# Substitutions at a Helix-and-Strand Epitope on a GYD Domain-Containing Protein

## The surface and the starting binder

The binder covers a mostly greasy patch of the target, a GYD domain-containing protein from unclassified Tardiphaga. The patch is formed by helices and one strand, with charged residues at its edges. The binder is an antibody Fv with a heavy chain (HC) and a light chain (LC), each numbered sequentially from its first residue.

Target sequence: MLPAFNEQLAIQAKLNMLLGAEAYDALFLGFECGVIFEDVVHVYVPSADAAIAISIAYPKQVAQAVAGVMKLPISDVHVLPRNYSDV

Starting binder, both chains: VH: QVQLQESGPGLVKPSETLSLTCTVSGYSIGSADVWGWIRQPPGKGLEWIGSIISKVVKDYNPSLKTRVTISVDTSKNQFSLKLSSVTAADTAVYYCARIAYVAIDGFRYKLLAIDIWGQGTMVTVSS VL: QSALTQPPSASGSPGQSVTISCTGTSSNIGGYDSVSWYQQHPGKAPKLMIYEVSKRPSGVPDRFSGSKSGNTASLTVSGLQAEDEADYYCSSWAGGLRTVFGGGTKLTVL

Predicted structure:
């Protein structure tokens, strides 16, 4: 399952509400929700350091935002840097 | 070798703001580092005050949350603690700290322990 | 009012073993394998002795060992020596950026 454009915007808006603008702008600019498979969601963020910070501080909030918009159970979140396939 | 050193006034009047700075040497503060503040009242135990990652992502001890601000200044390689509206109960040794973490499985992380402690600084709240 | 409960004191004679308990909840010790133990001599900063329940940092002797069962972690000091007389604190990760401490145990070497 891959979120549609309006679902991407809804997930981003929900994350902004849950975390507040300062944290969202620091970590989630360029955020994109990827595929959902077997209750695991892949999400993409601007940098490796942002991915680490989110994985430590906000894994539950990302799961909550995605699950709430997509109406799907989310048991785990994989946070990846946007250029994860490159150097 | 990484070293942490607290600095700030040792005496603060009741109702004022306690302000401390931790200077990091031997290491440049990065956006994925976890820094924290811990305190210890005289003759009592250790109490976690709060932690910060990515310069803006913070969490605080719920008992102190309304009075605490932690910040990072990467240009000075420092992080700081402000505790507002202090009383005698805030008299303590204050430690700055680095919190180590590890990846569990490539996608999930956990905090491990405080691997580096500052020397500690005594702050007395007295009228 | 510490989040983790430790006995306030423990004692043993030189060469004996002493075990210090640390009891939390499923939201900290029981939910994660991220318990640490700190030794503190008077007037000094705490020193990390055990992390990740049972691992020792470099330079910590193997007579210090840690374990966990359910919501209770334990620190065992075997071959007790005079310099082991100190305060000992347990700590646990509690999810996110949160860390909790025990109230501390004064270990006396008799």
């Amino acid at each position: 399952m891959l979120p549609a454009f309006n679902e991407q915007l809804a997930i981003q808006a929900k994350l902004n509400m849950l975390l507040g603008a300062e944290a969202y702008d620091a970590l989630f600019l360029g955020f994109e929700c990827g595929v959902i498979f077997e209750d695991v969601v892949h999400v993409y963020v601007p940098s490796a350091d942002a991915a680490i910070a989110i994985s430590i501080a906000y894994p539950k909030q990302v799961a909550q935002a995605v699950a709430g918009v997509m109406k799907l159970p989310i048991s785990d979140v994989h946070v990846l840097p946007r250029n994860y396939s490159d150097v | 070798q990484v070293q942490l050193q607290e600095s700030g006034p040792g005496l603060v009047k009741p109702s004022e703001t306690l302000s401390l700075t931790c200077t990091v040497s031997g290491y440049s503060i990065g956006s994925a580092d976890v820094w924290g503040w811990i305190r210890q009242p005289p003759g009592k135990g250790l109490e976690w005050i709060g932690s910060i990652i990515s310069k803006v992502v913070k969490d605080y001890n719920p008992s102190l949350k309304t009075r605490v601000t932690i910040s990072v200044d990467t240009s000075k390689n420092q992080f700081s603690l402000k505790l507002s509206s202090v009383t005698a109960a805030d008299t303590a040794v204050y430690y700055c700290a680095r919190i180590a973490y590890v990846a569990i499985d490539g996608f999930r992380y956990k905090l491990l322990a405080i691997d580096i402690w500052g020397q500690g600084t005594m702050v007395t709240v007295s009228s | 009012q510490s989040a983790l409960t430790q006995p306030p004191s423990a004692s043993g004679s030189p060469g004996q073993s002493v075990t210090i308990s640390c009891t939390g909840t499923s939201s900290n010790i029981g939910g994660y394998d991220s318990v640490s133990w700190y030794q503190q001599h008077p007037g000094k900063a705490p020193k990390l002795m055990i992390y990740e329940v049972s691992k020792r940092p470099s330079g910590v002797p193997d007579r210090f060992s840690g374990s966990k069962s359910g919501n209770t972690a334990s620190l065992t000091v075997s071959g007790l020596q005079a310099e082991d007389e100190a305060d000992y604190y347990c700590s646990s990760w509690a999810g996110g950026l949160r860390t909790v401490f025990g109230g501390g145990t004064k270990l006396t070497v008799l």

One target helix offers Ile52, Ala53, Ile56 and Ala57, with Asp49 near its start. A second helix adds Glu22, Ala26 and Leu27, and the strand runs from Asp76 to Leu80. In the starting model, HC Ser31 hydrogen-bonds to Asp49, HC Ala32 and HC Ile53 sit against the first helix, and HC Val56 and HC Val57 reach Glu22, Leu27 and Tyr58. From CDR-H3, HC Tyr101 and HC Tyr109 cover Ile52 and Ile56, while HC Phe107 meets His78 and Leu80.

All structures and binding outcomes here are computed, not measured. Each trial is compared with the running best, and its substitutions are carried forward only if binding is predicted to improve.

## Trial 1: HC A32G and I53L, LC G96S

Introduced into the binder, HC A32G and I53L with LC G96S give a predicted affinity that is compromised. HC Ala32 packs against the target's Asp49 and Ile52; Gly32 has no steady contact. HC Leu53 keeps Ala53 and adds Ile56, while LC Ser96, like Gly96, only grazes Ile56 and Ala57. The lost methyl group at HC 32 is a plausible cause, though the three changes are not separated.

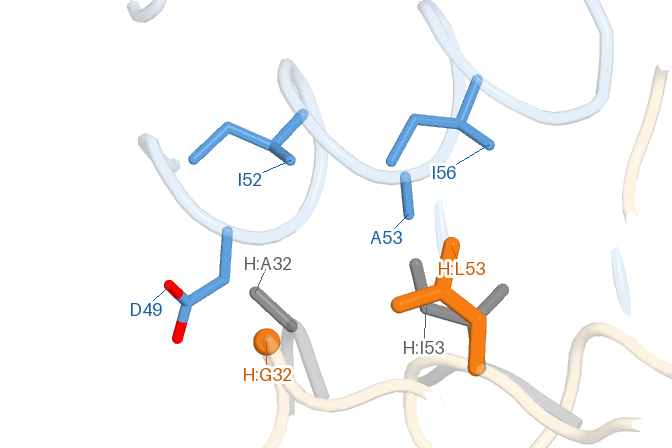
HC I53L and A32G, old side chains in gray and new ones in orange, beside the target's Asp49, Ile52, Ala53 and Ile56 in blue. In every panel, a dashed line is a polar contact in that particular model; the text goes by what most predictions agree on, which may be fewer bonds.

## Trial 2: HC I53G, S54D and Y109Q

The interface with the target after HC I53G, S54D and Y109Q is predicted to be far less stable. HC Ile53 packs on the target's Ala53, HC Ser54 lightly touches Leu27, Asp49 and Ala53, and HC Tyr109 covers Ile52, Ser55 and Ile56. With the replacements, the model cannot place the binder reliably. Trading two greasy contacts for a bare glycine and a polar Gln probably suits this patch poorly, but no single change can be blamed.

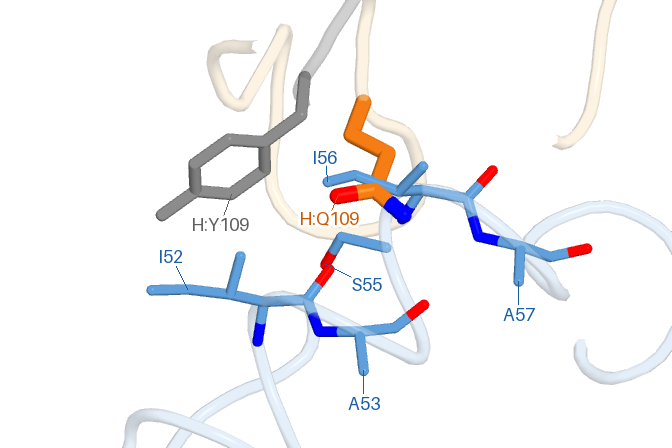
HC Y109Q, laid onto the earlier design's pose, with the target's Ile52, Ala53, Ser55, Ile56 and Ala57.

## Trial 3: HC Y101G

From what the model says, HC Y101G likely diminishes binding. HC Tyr101, in CDR-H3, packs on the target's Ile52 and Ile56, and Gly101 makes no steady contact. HC Ala32 also loses Asp49, while HC Arg108 gains His78. As this is the only change, the loss of the aromatic ring over two isoleucines is the likely reason.

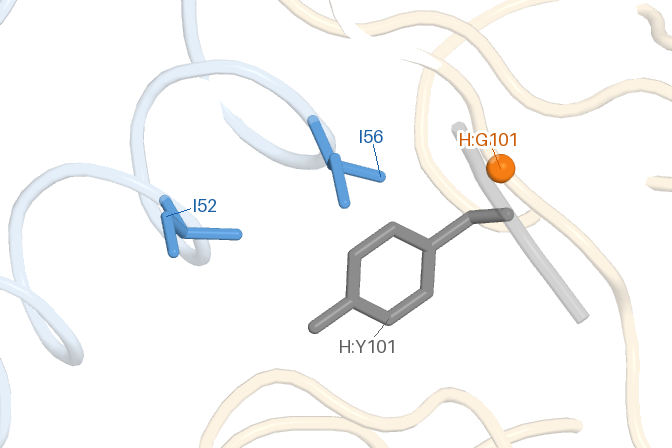
HC Y101G beside the target's Ile52 and Ile56.

## Trial 4: LC G96P

Here is the call for LC G96P: predicted binding is down. LC Gly96, in CDR-L3, lightly touches the target's Ile56 and Ala57. Pro96 packs more firmly on Ala57, and HC Ile53 gains Ile56. These added contacts do not explain the decline; proline's rigidity may strain the loop, but the model does not show this.

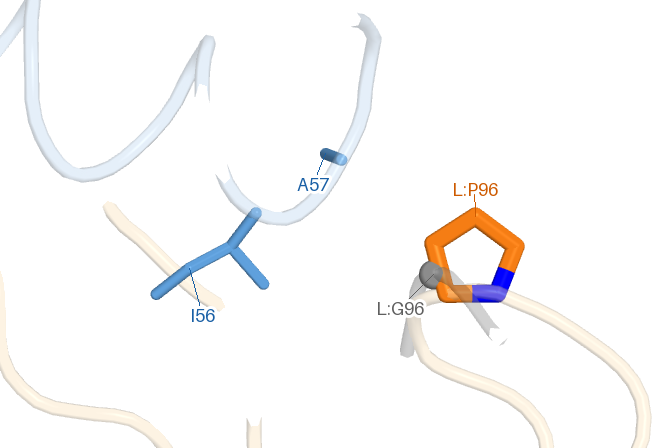
LC G96P beside the target's Ile56 and Ala57.

## Trial 5: HC S28T, F107Y and L112A

HC S28T, F107Y and L112A, compared with the running best, are predicted to enhance affinity for the target. All three are carried forward. HC Phe107 packs on the target's His78 and Leu80; Tyr107 keeps both, adds His42, and its backbone hydrogen-bonds to Ser55. HC Arg108 gains Asp76. Positions 28 and 112 have no steady target contact before or after. The wider reach of Tyr107 may help, but the trial does not isolate it.

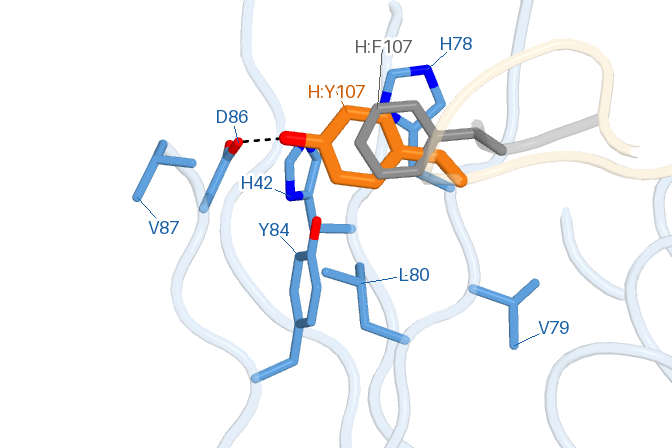
HC F107Y with the target's His42, His78, Val79, Leu80, Tyr84, Asp86 and Val87.

## Trial 6: HC S31H, A32N and V57M

Probably, HC S31H, A32N and V57M leave the binder holding the target much less tightly. Before the change, HC Ser31 hydrogen-bonds to the target's Asp49, HC Ala32 packs on Asp49 and Ile52, and HC Val57 packs on Leu27 and Tyr58. Afterwards the model gives no dependable placement. All three side chains are larger than those they replace, so crowding is a reasonable suspicion, shared among them.

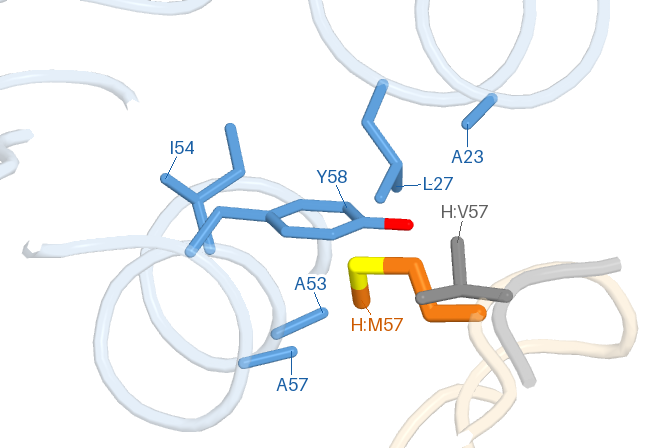
HC V57M with the target's Ala23, Leu27, Ala53, Ile54, Ala57 and Tyr58.

## Trial 7: HC A32G and Y107F, LC N28D

Introduced into the binder, HC A32G and Y107F with LC N28D give a predicted affinity that is compromised. HC Gly32 only grazes the target's Asp49 and loses Ile52. HC Phe107 keeps His78, Leu80 and the backbone hydrogen bond to Ser55 but gives up His42. LC position 28 has no steady contact either way. The smaller contact surface at HC 32 and 107 fits the decline, without showing which matters more.

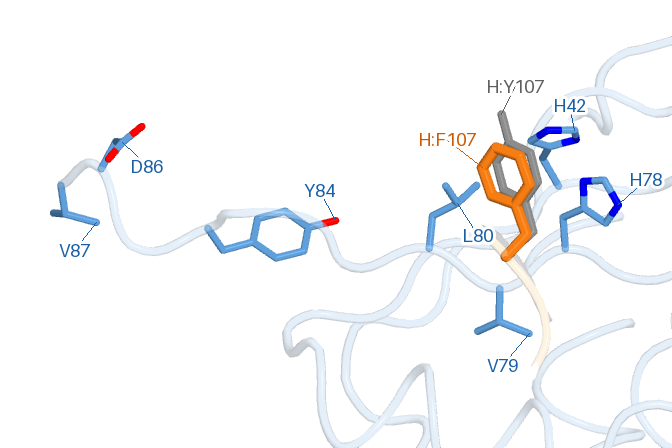
HC Y107F with the target's His42, His78, Val79, Leu80, Tyr84, Asp86 and Val87.

## Trial 8: LC G96A

The interface with the target after LC G96A is predicted to be about as stable as before, and the running best is kept. LC Ala96 grazes the target's Ile56 and Ala57 just as Gly96 does, although HC Tyr109 loses Ser55. One methyl group at the edge of the interface probably changes little.

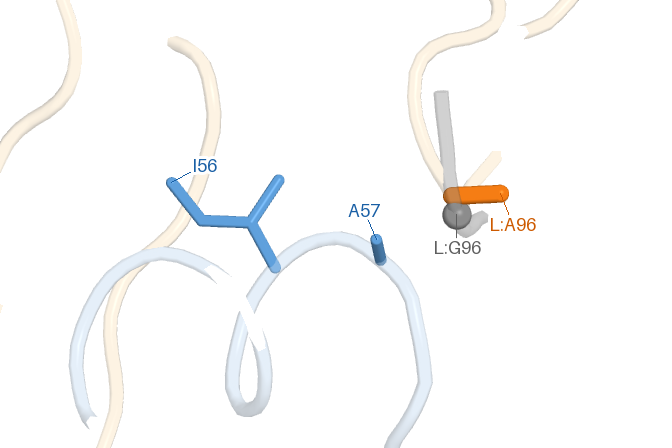
LC G96A beside the target's Ile56 and Ala57.

## Trial 9: HC I53N, S54V and R108H

From what the model says, HC I53N, S54V and R108H likely diminish binding, and by a wide margin. HC Asn53 only brushes the target's Ala53, where Ile53 packs. HC Val54 loses the light touches on Leu27 and Ala53. HC Arg108 forms a salt bridge with Asp76 and packs on His78; His108 keeps a hydrogen bond to Asp76 but loses the salt bridge. LC Leu97 gains Ala57. Weaker charge pairing and a polar residue at HC 53 are both plausible costs.

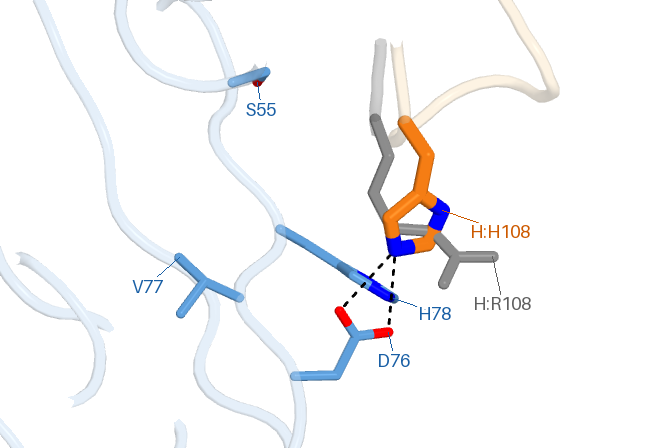
HC R108H with the target's Ser55, Asp76, Val77 and His78.

## Trial 10: HC G106S, Y107E and Y109L

Here is the call for HC G106S, Y107E and Y109L: predicted binding is sharply down. HC Glu107 hydrogen-bonds to the target's His42 and His78 and still packs on His78 and Leu80. HC Leu109 keeps Tyr109's contacts with Ile52, Ser55 and Ile56, and HC position 106 has no steady contact either way. A negative charge beside Leu80 may be unfavorable, but the contacts do not account for so large a drop.

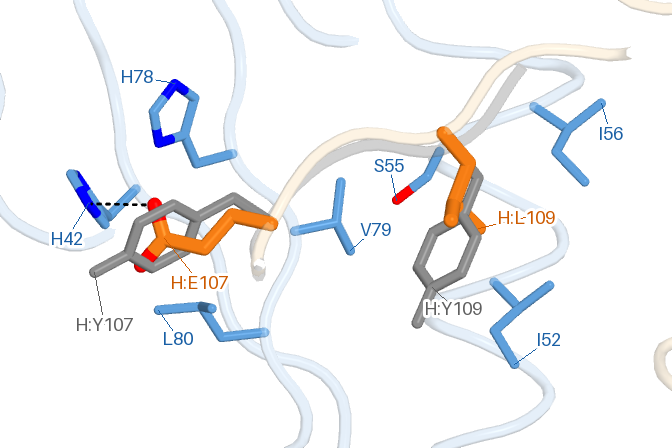
HC Y107E and Y109L with the target's His42, Ile52, Ser55, Ile56, His78, Val79 and Leu80.

## Trial 11: HC S31G, S54Y and Y101S

HC S31G, S54Y and Y101S, compared with the running best, are predicted to enhance affinity for the target. All three are carried forward. HC Gly31 loses the hydrogen bond to the target's Asp49, and HC Ser101 keeps only a light touch on Ile56. In exchange, HC Tyr54 packs on Ala26, Leu27, Asp49, Ala50 and Ala53 and hydrogen-bonds to Ser47. The large new aromatic contact probably outweighs the two losses, though the substitutions were tested only together.

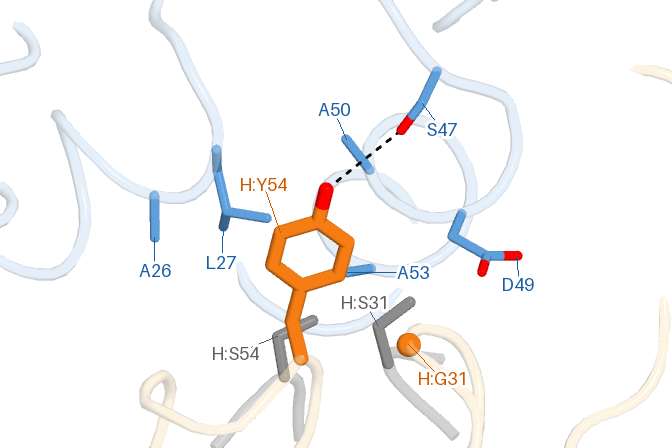
HC S54Y and S31G with the target's Ala26, Leu27, Ser47, Asp49, Ala50 and Ala53.

## Trial 12: HC Y107G

Probably, HC Y107G leaves the binder holding the target more tightly, and it is carried forward. HC Tyr107 packs on the target's His42, His78 and Leu80. Gly107 gives up that packing but forms a backbone-to-backbone hydrogen bond with Val79, and the backbone of HC Gly106 bonds to His78. HC Ile53 loses Ile56 and HC Tyr109 loses Ser55. Removing the bulky side chain may let the loop's backbone engage the strand.

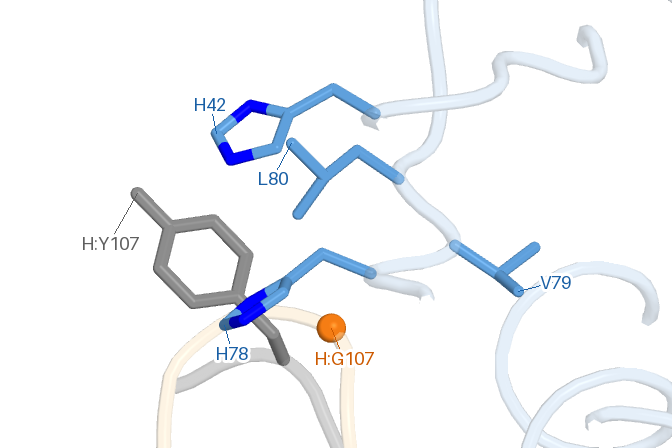
HC Y107G with the target's His42, His78, Val79 and Leu80.

## Trial 13: HC G107Y, Y109I and L111F

Introduced into the binder, HC G107Y, Y109I and L111F give a predicted affinity that is severely compromised. The running best has HC Gly107 bonded to the target's Val79, HC Tyr109 on Ile52 and Ile56, and HC Leu111 on Ile56; the new version has no trustworthy placement. Tyr107 was tolerated in an earlier running best, so it probably does not explain the whole loss.

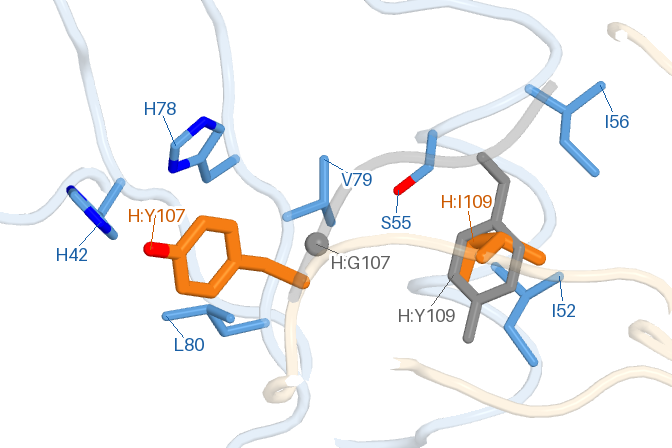
HC G107Y and Y109I with the target's His42, Ile52, Ser55, Ile56, His78, Val79 and Leu80.

## Trial 14: HC D105T

The interface with the target after HC D105T is predicted to be less stable. HC Asp105 and Thr105 both make only a light touch on the target's His78, so the contacts do not explain the result. Loss of a negative charge near a histidine is one possibility.

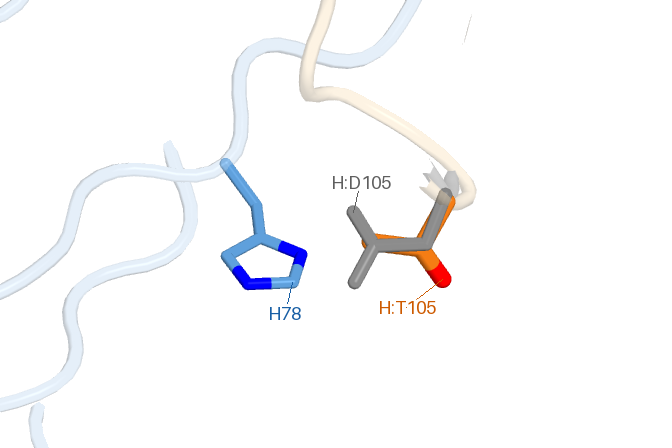
HC D105T beside the target's His78.

## Trial 15: HC A32K, I53W and Y109V

From what the model says, HC A32K, I53W and Y109V likely diminish binding severely. HC Ala32 on the target's Asp49 and Ile52, Ile53 on Ala53, and Tyr109 on Ile52 and Ile56 all give way to a complex the model cannot position with confidence. Lys32 and Trp53 are much bulkier than the residues they replace, and Val109 lacks an aromatic ring; poor fit is likely, its source unresolved.

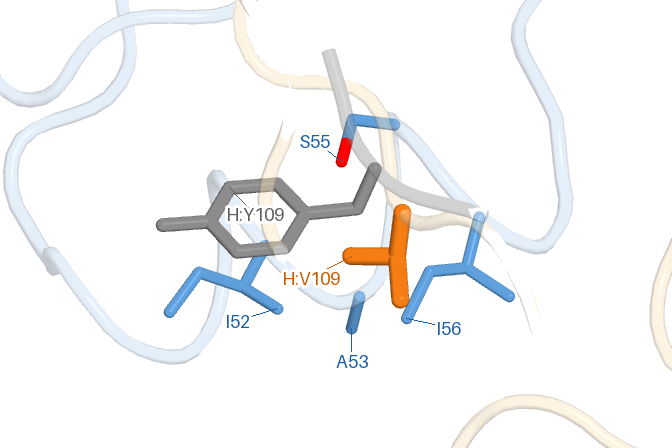
HC Y109V, laid onto the earlier design's pose, with the target's Ile52, Ala53, Ser55 and Ile56.

## Trial 16: HC A32S, Y54N and R108H

Here is the call for HC A32S, Y54N and R108H: predicted binding is down. HC Ser32 still packs on the target's Asp49 and Ile52. HC Asn54 keeps Leu27 and Ala53 but loses Ala26, Asp49 and Ala50. HC His108 replaces the salt bridge to Asp76 with a hydrogen bond, and its side chain also bonds to the backbone of Val77. New contacts from HC Ile53, Gly107 and Tyr109 do not rescue the design. The smaller residue at HC 54 and the lost salt bridge are the likeliest costs.

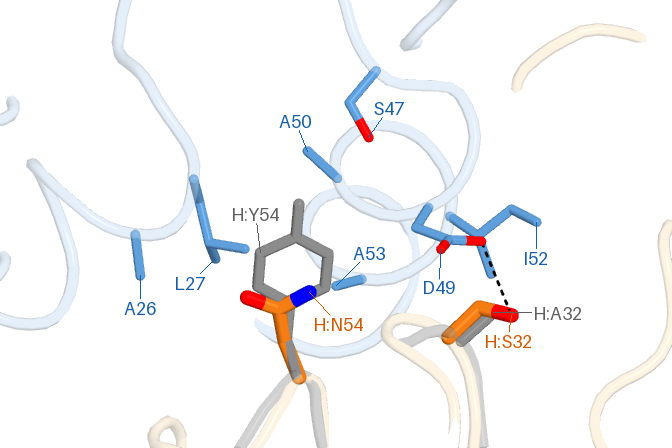
HC Y54N and A32S with the target's Ala26, Leu27, Ser47, Asp49, Ala50, Ile52 and Ala53.

## Trial 17: HC G31S, A32G and Y54A

HC G31S, A32G and Y54A, compared with the running best, are predicted to reduce affinity for the target. HC Ser31 touches the target's Asp49 and Ala53 as lightly as Gly31 does. HC Gly32 merely grazes Asp49 and Ile52, and HC Ala54 retains only faint contact with Leu27 and Ala53. Loss of the Tyr54 ring is probably the main cost, with Gly32 a possible contributor.

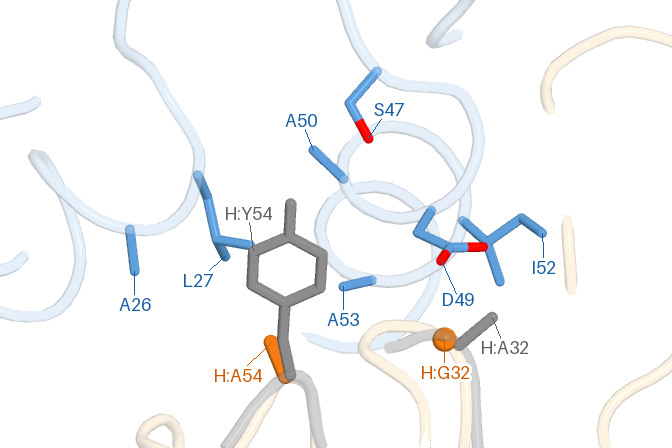
HC Y54A and A32G with the target's Ala26, Leu27, Ser47, Asp49, Ala50, Ile52 and Ala53.

## The final design

The overall best is the running best from trial 12. It carries HC S28T, S31G, S54Y, Y101S, F107G and L112A relative to the start, and is predicted to bind far better than the starting binder.

Final binder, both chains: VH: QVQLQESGPGLVKPSETLSLTCTVSGYTIGGADVWGWIRQPPGKGLEWIGSIIYKVVKDYNPSLKTRVTISVDTSKNQFSLKLSSVTAADTAVYYCARIASVAIDGGRYKLAAIDIWGQGTMVTVSS VL: QSALTQPPSASGSPGQSVTISCTGTSSNIGGYDSVSWYQQHPGKAPKLMIYEVSKRPSGVPDRFSGSKSGNTASLTVSGLQAEDEADYYCSSWAGGLRTVFGGGTKLTVL

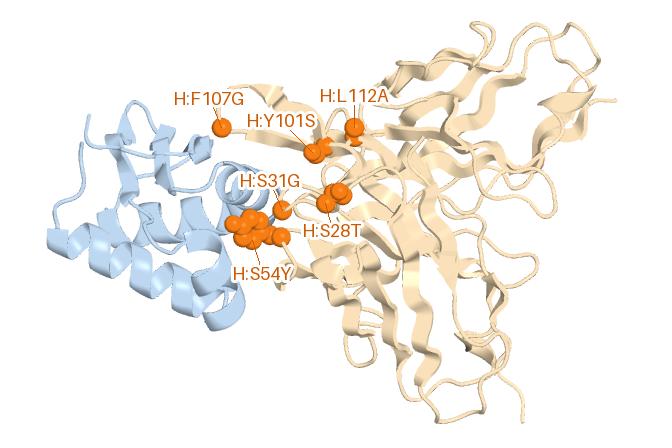
The whole final complex, with the target in pale blue, the binder in pale orange, and the side chains that differ from the start as orange spheres.

## What this target wants from a binder

The predictions favor a compact, greasy heavy-chain surface against the target's Ile52, Ala53 and Ile56. HC 32 does best as Ala: every trial with Gly, Ser, Asn or Lys there is worse, though always alongside other changes. HC 53 likewise favors Ile over Leu, Gly, Asn or Trp, and HC 109 favors Tyr over Gln, Leu, Ile or Val, with the same reservation.

HC 54 appears to want a large aromatic residue spanning Ala26 to Ala53; designs that shrink Tyr54 to Asn or Ala are predicted to be weaker. HC 101 depends on context: Tyr to Gly alone is harmful, yet Ser is accepted when Tyr54 arrives with it.

Facing the strand, Gly at HC 107 is favored over Tyr in a direct comparison, apparently because backbone hydrogen bonds replace side-chain packing. HC 108 favors Arg, whose positive charge pairs with Asp76; both designs with His fare worse, in combination. HC Asp105 is best kept, for reasons the contacts leave open. At the light-chain edge, LC 96 tolerates Gly or Ala, while Pro is unfavorable.

The things to avoid are polar or oversized side chains against the greasy helix, loss of the HC 54 ring, and loss of positive charge opposite Asp76.